Mutating a nanobody against a DUF7455 domain-containing protein

The target is a DUF7455 domain-containing protein from the Terrabacteria group: MSMTTTHSPSETATAPELSSLDRCDSCGAQAYVRVRLQSGELFFCGHHASEVKLALAETAMEWLDETDRLIADESI

The starting nanobody, numbered sequentially like the target, is: QVQLVETGGGLVQAGGSLRLSCATSGFLDDSLRLGWYRQAPGKERELVASIFLLDLAMYADSVKGRFTISRDNAKNTISLEMNSLKPDDTAVYYCNIRSLLNRRDENWGQGTQVTVSS

All structures and outcomes here are computed predictions of the interface, not measurements.

How should a nanobody carrying p.Ser50Asn, p.Met58Phe and p.Leu101Arg rank against the starting sequence? Above it in predicted binding, so it becomes the parent sequence. In CDR2, Asn50 hydrogen-bonds to the backbone of target Asp25, which serine only grazed. Phe58 keeps methionine's contacts with target Ser26, His48 and Val52 but loses Glu51. In CDR3, Arg101 trades contact with target Gly40 for a hydrogen bond to the Gln38 backbone. Any of these mutations could contribute.

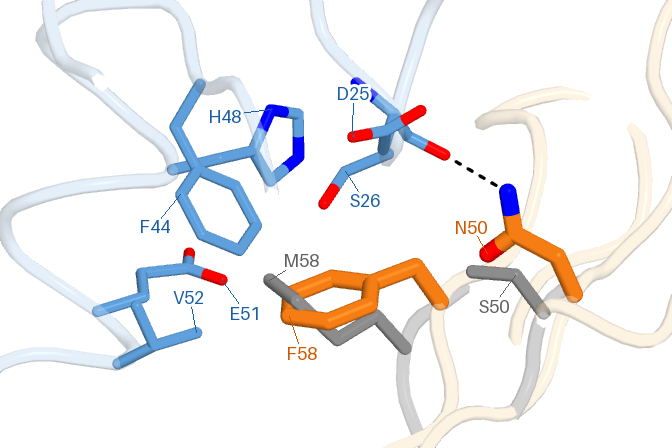
The p.Met58Phe and p.Ser50Asn sites near target Asp25, Ser26, His48 and Val52, with old side chains gray, new ones orange and target residues blue. The close-ups each come from a single predicted structure, whose polar contacts are dashed; the text goes by what most predictions agree on, which may be fewer bonds.

Will the target be bound less tightly after p.Arg101Thr? No, about equally tightly in the model, and the parent stays. Threonine loses the bond to target Gln38 and only brushes Ser39 and Gly40, while binder Arg103 gains a hydrogen bond to the target's Glu41 backbone. The Gln38 bond seems dispensable.

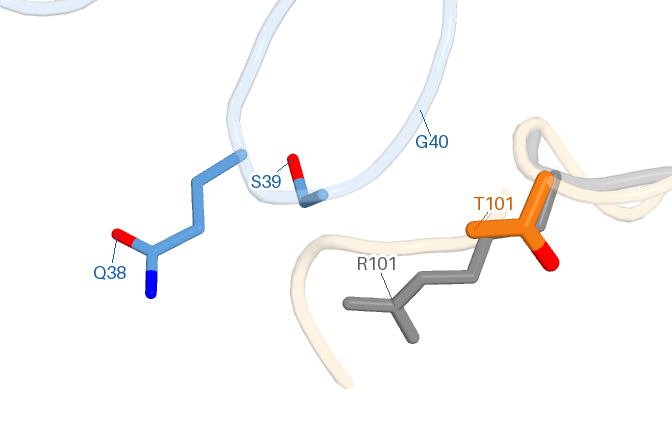
The p.Arg101Thr site beside target Gln38, Ser39 and Gly40.

What's the verdict on p.Asn50Val, p.Phe58Val and p.Leu100Phe? Unfavorable: much weaker predicted binding, with no reliable placement on the target. Valine cannot form Asn50's side-chain hydrogen bond and has less reach than Phe58. Phenylalanine adds bulk where CDR3's Leu100 rests on target Gly40 and Leu42. The individual effects cannot be separated.

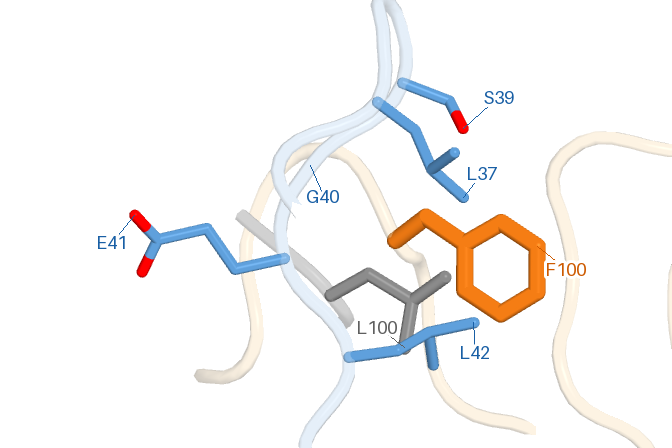
The p.Leu100Phe site with target Gly40, Glu41 and Leu42.

Is binding better after p.Leu53Asp, p.Leu56Tyr and p.Arg103Tyr? No, it is predicted to be far worse, and the complex cannot be modelled with confidence. In the parent, Leu53 touches target Leu37, binder Leu56 meets target Ala55 and Leu56, and Arg103 forms a salt bridge with target Asp25. A charge against a greasy surface, extra bulk and a lost ion pair are all plausible costs.

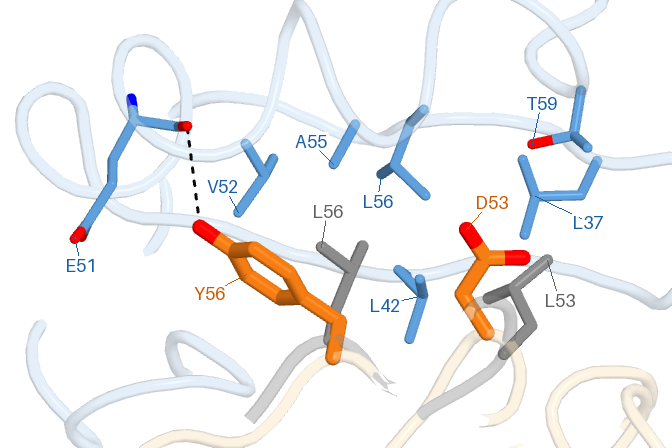
The p.Leu56Tyr and p.Leu53Asp sites near target Leu37, Ala55 and Leu56.

Where does p.Leu56Lys rank against the parent sequence? About level in predicted binding, so it is not kept. This CDR2 lysine gives up leucine's packing on the target helix and only skims Ala55. Meanwhile, binder Phe52 gains target Phe44, and Arg103 switches its salt bridge from target Asp25 to Asp22. The helix contact may be minor, or these shifts may compensate.

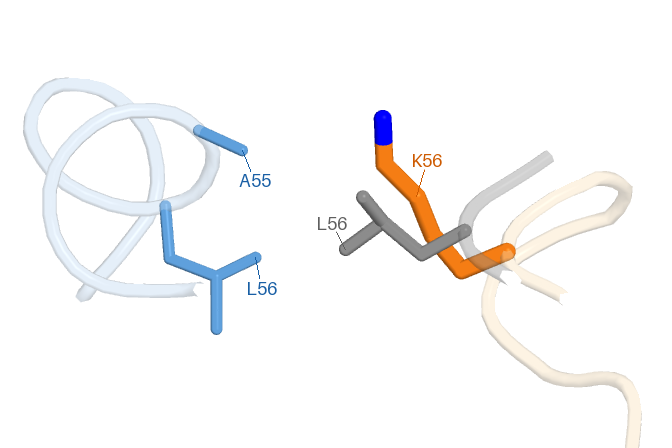
The p.Leu56Lys site beside target Ala55 and Leu56.

Will the target be held less tightly after p.Phe58Leu, p.Leu100Tyr and p.Arg101His? Yes, less tightly, the model predicts. Leu58 touches the same residues as phenylalanine, and His101 loses the bond to target Gln38. Tyr100 spreads onto target Leu37 and Ser39 but loses the backbone-to-backbone hydrogen bond with Glu41. That strand pairing may matter more than broader contact, though no mutation is isolated here.

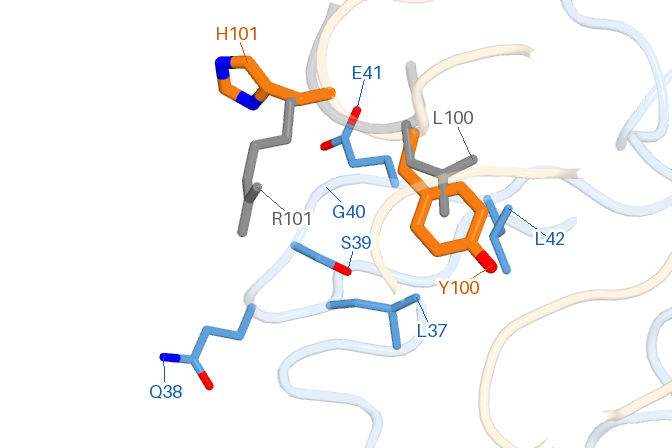
The p.Leu100Tyr and p.Arg101His sites along target Leu37 to Leu42.

What's the binding verdict on p.Leu54Arg with p.Leu56Met? Favorable: stronger predicted binding, making this mutant the parent sequence. In CDR2, Arg54 makes no lasting contact where leucine grazed the target helix. Met56 shifts from target Ala55 to Val52 while keeping target Leu56. Binder Arg33 and Asn50 gain hydrogen bonds to the target backbone at Asp25 and Ser26, respectively, and Phe52 gains target Phe44. Either mutation might help the loop settle.

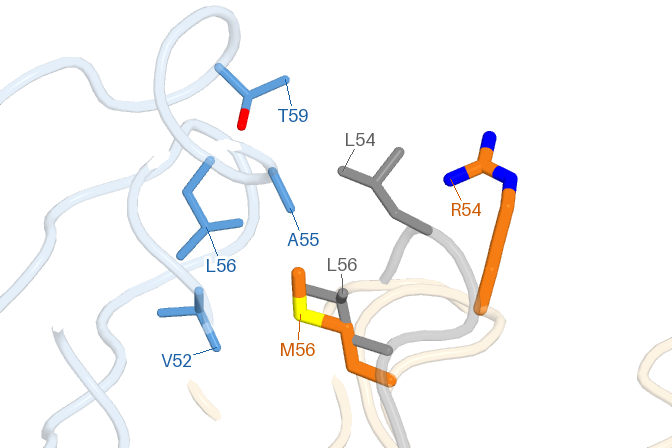
The p.Leu56Met and p.Leu54Arg sites by target Val52, Ala55, Leu56 and Thr59.

Do p.Asn50Arg and p.Leu100His improve binding? No, the prediction is far worse, with no trustworthy arrangement of the pair. Arginine may be too long to replace asparagine against the backbone of target Asp25 and Ser26, and polar histidine may suit target Leu42 poorly. Either could be responsible.

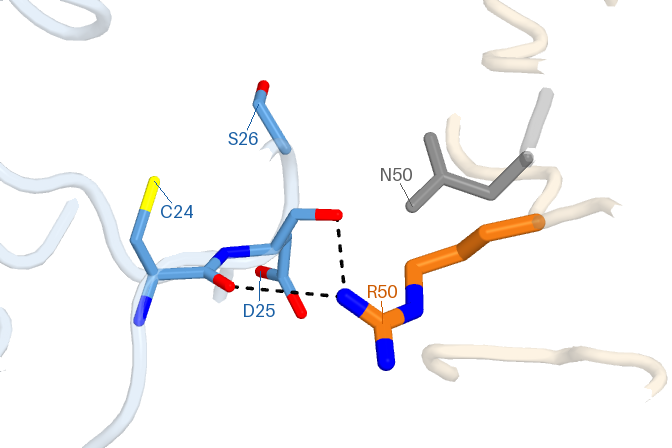
The p.Asn50Arg site near target Cys24, Asp25 and Ser26.

How should the mutant with p.Asp30Leu and p.Met56Tyr be ranked? Far below the parent in predicted binding. Position 30, in CDR1, keeps its backbone hydrogen bond to target Ser39. Tyr56 retains target Val52 but loses target Leu56, and binder Leu53 moves onto that leucine from target Leu37. The bulky ring may displace CDR2, although losing aspartate could also matter.

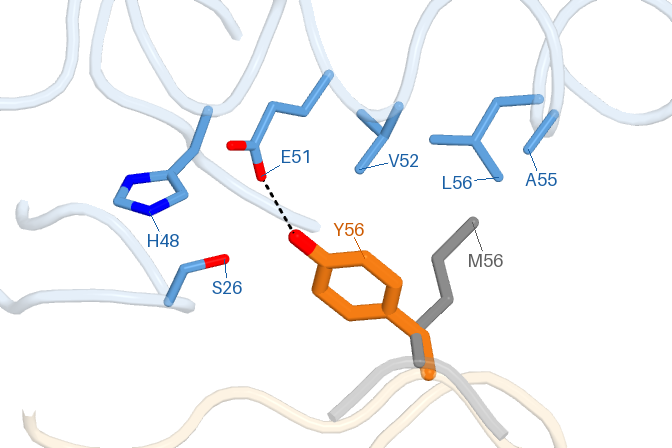
The p.Met56Tyr site near target Val52, Ala55 and Leu56.

Will binding loosen after p.Leu100Arg? Yes, greatly, according to the model, which finds no dependable binding position. Leucine lies against target Gly40 and Leu42 while its backbone pairs with Glu41. This mutation alone is enough for the drop, suggesting that a long, charged side chain does not fit this nonpolar spot.

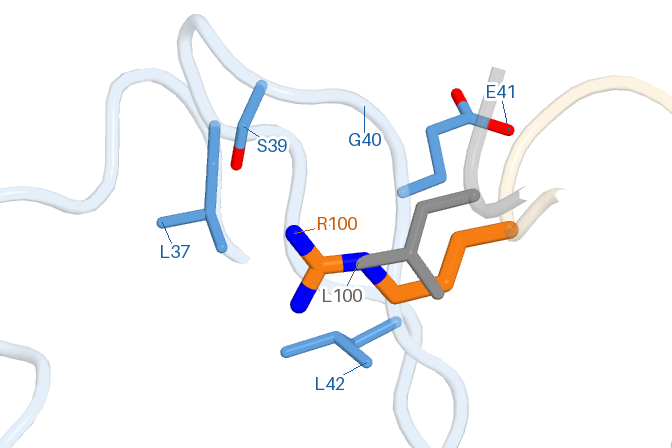
The p.Leu100Arg mutant laid onto the parent's pose, with target Gly40, Glu41 and Leu42.

What's the verdict on p.Arg98Leu? Favorable: predicted binding strengthens, and this becomes the parent sequence. The CDR3 salt bridge from Arg98 to target Asp25 disappears, and leucine hardly reaches that residue. Binder Arg103 gains a hydrogen bond to the target's Glu41 backbone, while the recently added bonds from Arg33 and Asn50 lapse. The contacts do not clearly explain the gain. With Arg33 and Arg103 already pairing with Asp25, removing Arg98 may relieve crowded positive charge.

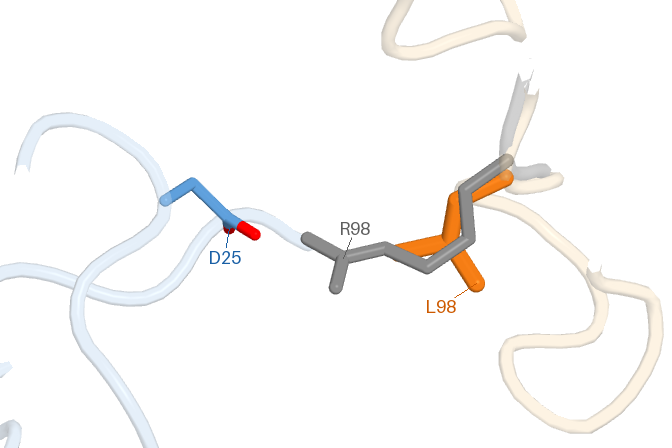
The p.Arg98Leu site beside target Asp25.

Is binding better after p.Phe58Tyr, or not? It is predicted to be worse. The ring keeps target Ser26 and His48 but exchanges Val52 for Cys27. The added hydroxyl probably nudges it away from the nonpolar valine on the helix.

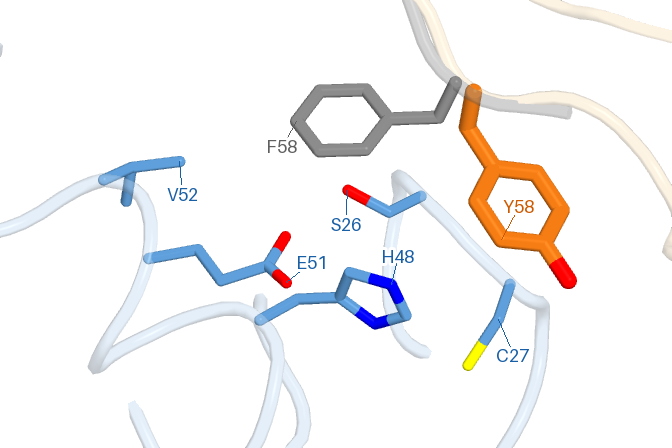
The p.Phe58Tyr site among target Ser26, Cys27, His48 and Val52.

How does p.Phe58Met, restoring the starting residue, rank? Far below the parent in modelled binding. Methionine holds only target Ser26, losing His48 and Val52. In this background, a rigid, nonpolar ring appears to span the target's loop and helix better than a flexible chain.

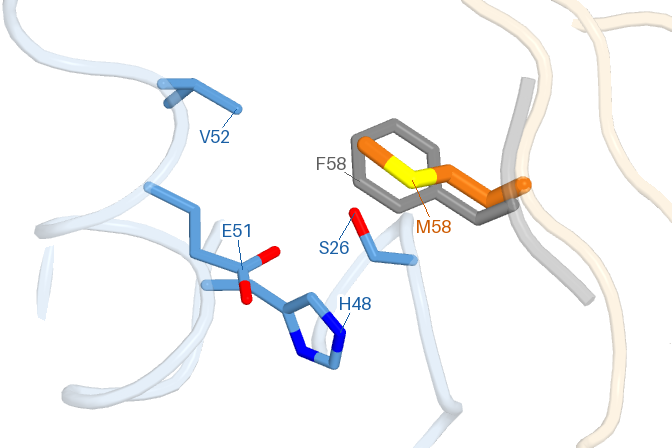
The p.Phe58Met site among target Ser26, His48 and Val52.

Will the target be bound less tightly after p.Asp30His, p.Arg33Tyr and p.Arg103Ile? Yes, much less tightly in the prediction, and no convincing complex emerges. Asp30 only brushes target Ser39 in the parent, but Arg33 in CDR1 and Arg103 in CDR3 form the salt bridges to target Asp25. Arg103 also engages target Glu41 and Phe43. Leaving Asp25 without a positive partner is a likely cause, though it is not tested separately.

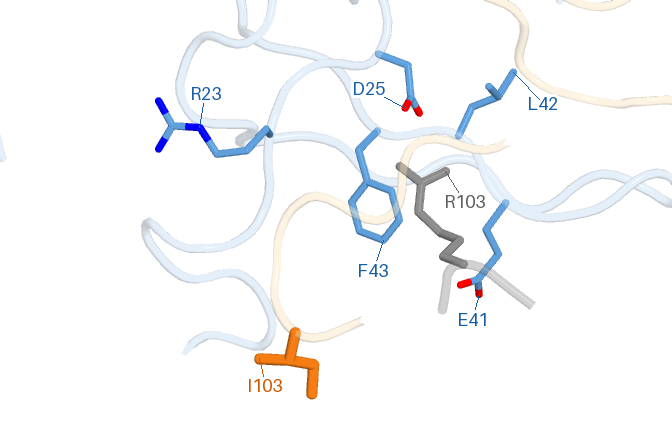
The p.Arg103Ile mutant laid onto the parent's pose, with target Asp25, Glu41 and Phe43.

What's the verdict on p.Ser31Met, p.Leu98Pro and p.Leu100Glu? Unfavorable: far weaker predicted binding, with the placement left uncertain. Binder Ser31 and Leu98 have little target contact to lose, but proline could distort CDR3. Glutamate would bring negative charge to target Leu42, next to acidic Glu41. The blame cannot be divided.

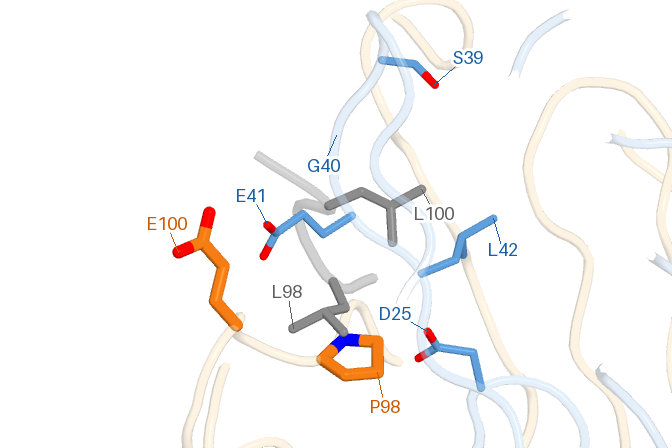
The p.Leu100Glu and p.Leu98Pro mutations laid onto the parent's pose, with target Asp25, Glu41 and Leu42.

Is binding better after p.Arg101Leu? Not better: the prediction is essentially unchanged, and arginine stays. Leucine loses the hydrogen bond to target Gln38 and lies against Ser39 and Gly40. Like the threonine mutant, it suggests that this position tolerates varied chemistry.

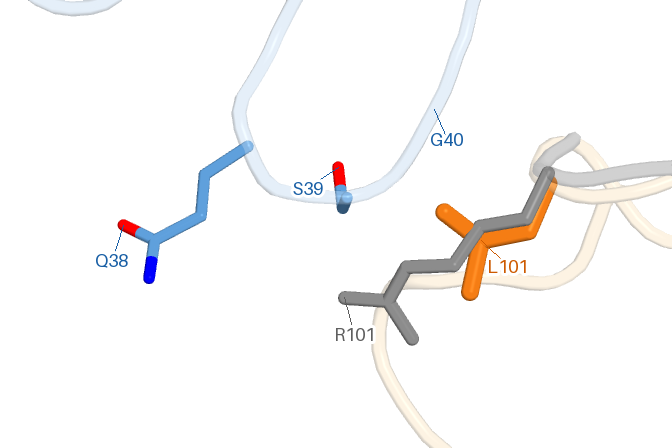
The p.Arg101Leu site beside target Gln38, Ser39 and Gly40.

How should p.Phe52Leu, p.Leu98Ile and p.Arg101Gly together be ranked? Far below the parent in predicted binding. In CDR2, Leu52 keeps target Asp25 and Phe44 but loses Leu42. Ile98 makes no stable contact, and Gly101 scarcely meets target Ser39. Binder Leu100, though unchanged, slips off target Gly40 and Leu42 and loses its pairing with Glu41. The missing ring or a more flexible CDR3 could each loosen this region.

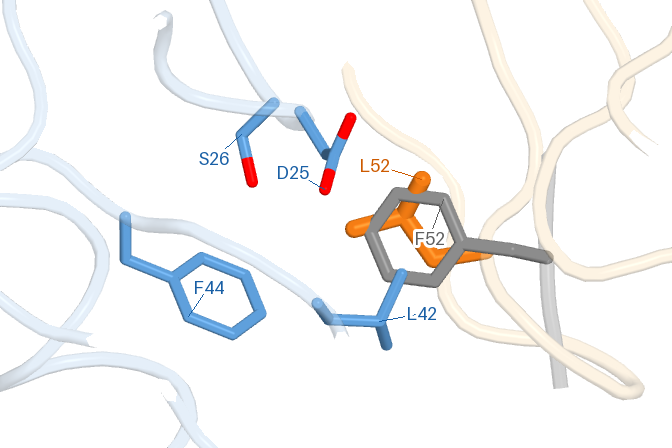
The p.Phe52Leu site with target Asp25, Leu42 and Phe44.

The best design carries p.Ser50Asn, p.Leu54Arg, p.Leu56Met, p.Met58Phe, p.Arg98Leu and p.Leu101Arg. It is predicted to bind far better than the starting nanobody, with a confidently modelled interface. Its sequence is: QVQLVETGGGLVQAGGSLRLSCATSGFLDDSLRLGWYRQAPGKERELVANIFLRDMAFYADSVKGRFTISRDNAKNTISLEMNSLKPDDTAVYYCNILSLRNRRDENWGQGTQVTVSS

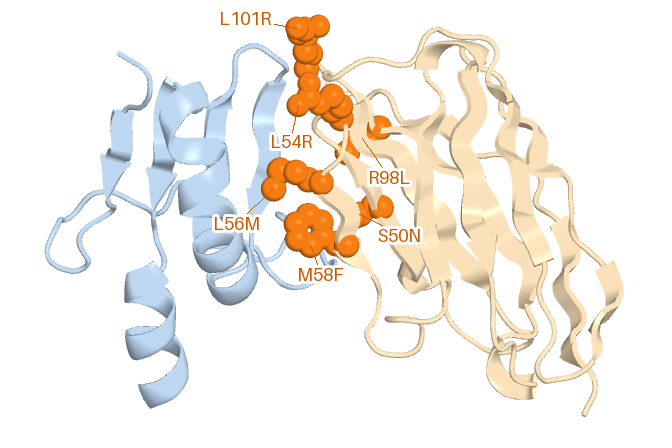
The whole final complex, with the target pale blue, the binder pale orange and side chains that differ from the start as orange spheres.

What does this target want from a binder? The predictions favor nonpolar packing alongside selective polar contacts. The clearest evidence supports binder Phe58 spanning target Ser26, His48 and Val52, and Leu100 covering target Gly40 and Leu42 while pairing with the Glu41 backbone. Around target Asp25, the favored arrangement has salt bridges from Arg33 and Arg103, a hydrogen bond from Asn50 to its backbone, and leucine rather than another arginine at 98. Binder Phe52 and Leu53 supply nonpolar side chains for the strands carrying target Leu37, Leu42 and Phe44, and Met56 meets target Val52. The support for positions 33, 50, 52, 53 and 103, and for methionine at 56, comes from combined mutations and is less certain. Position 101 accepts arginine, threonine or leucine.

The predictions argue against tyrosine or methionine at 58 and arginine at 100. More tentatively, they disfavor other charged or aromatic residues at 100, tyrosine at 56, and removing both remaining arginines that pair with target Asp25.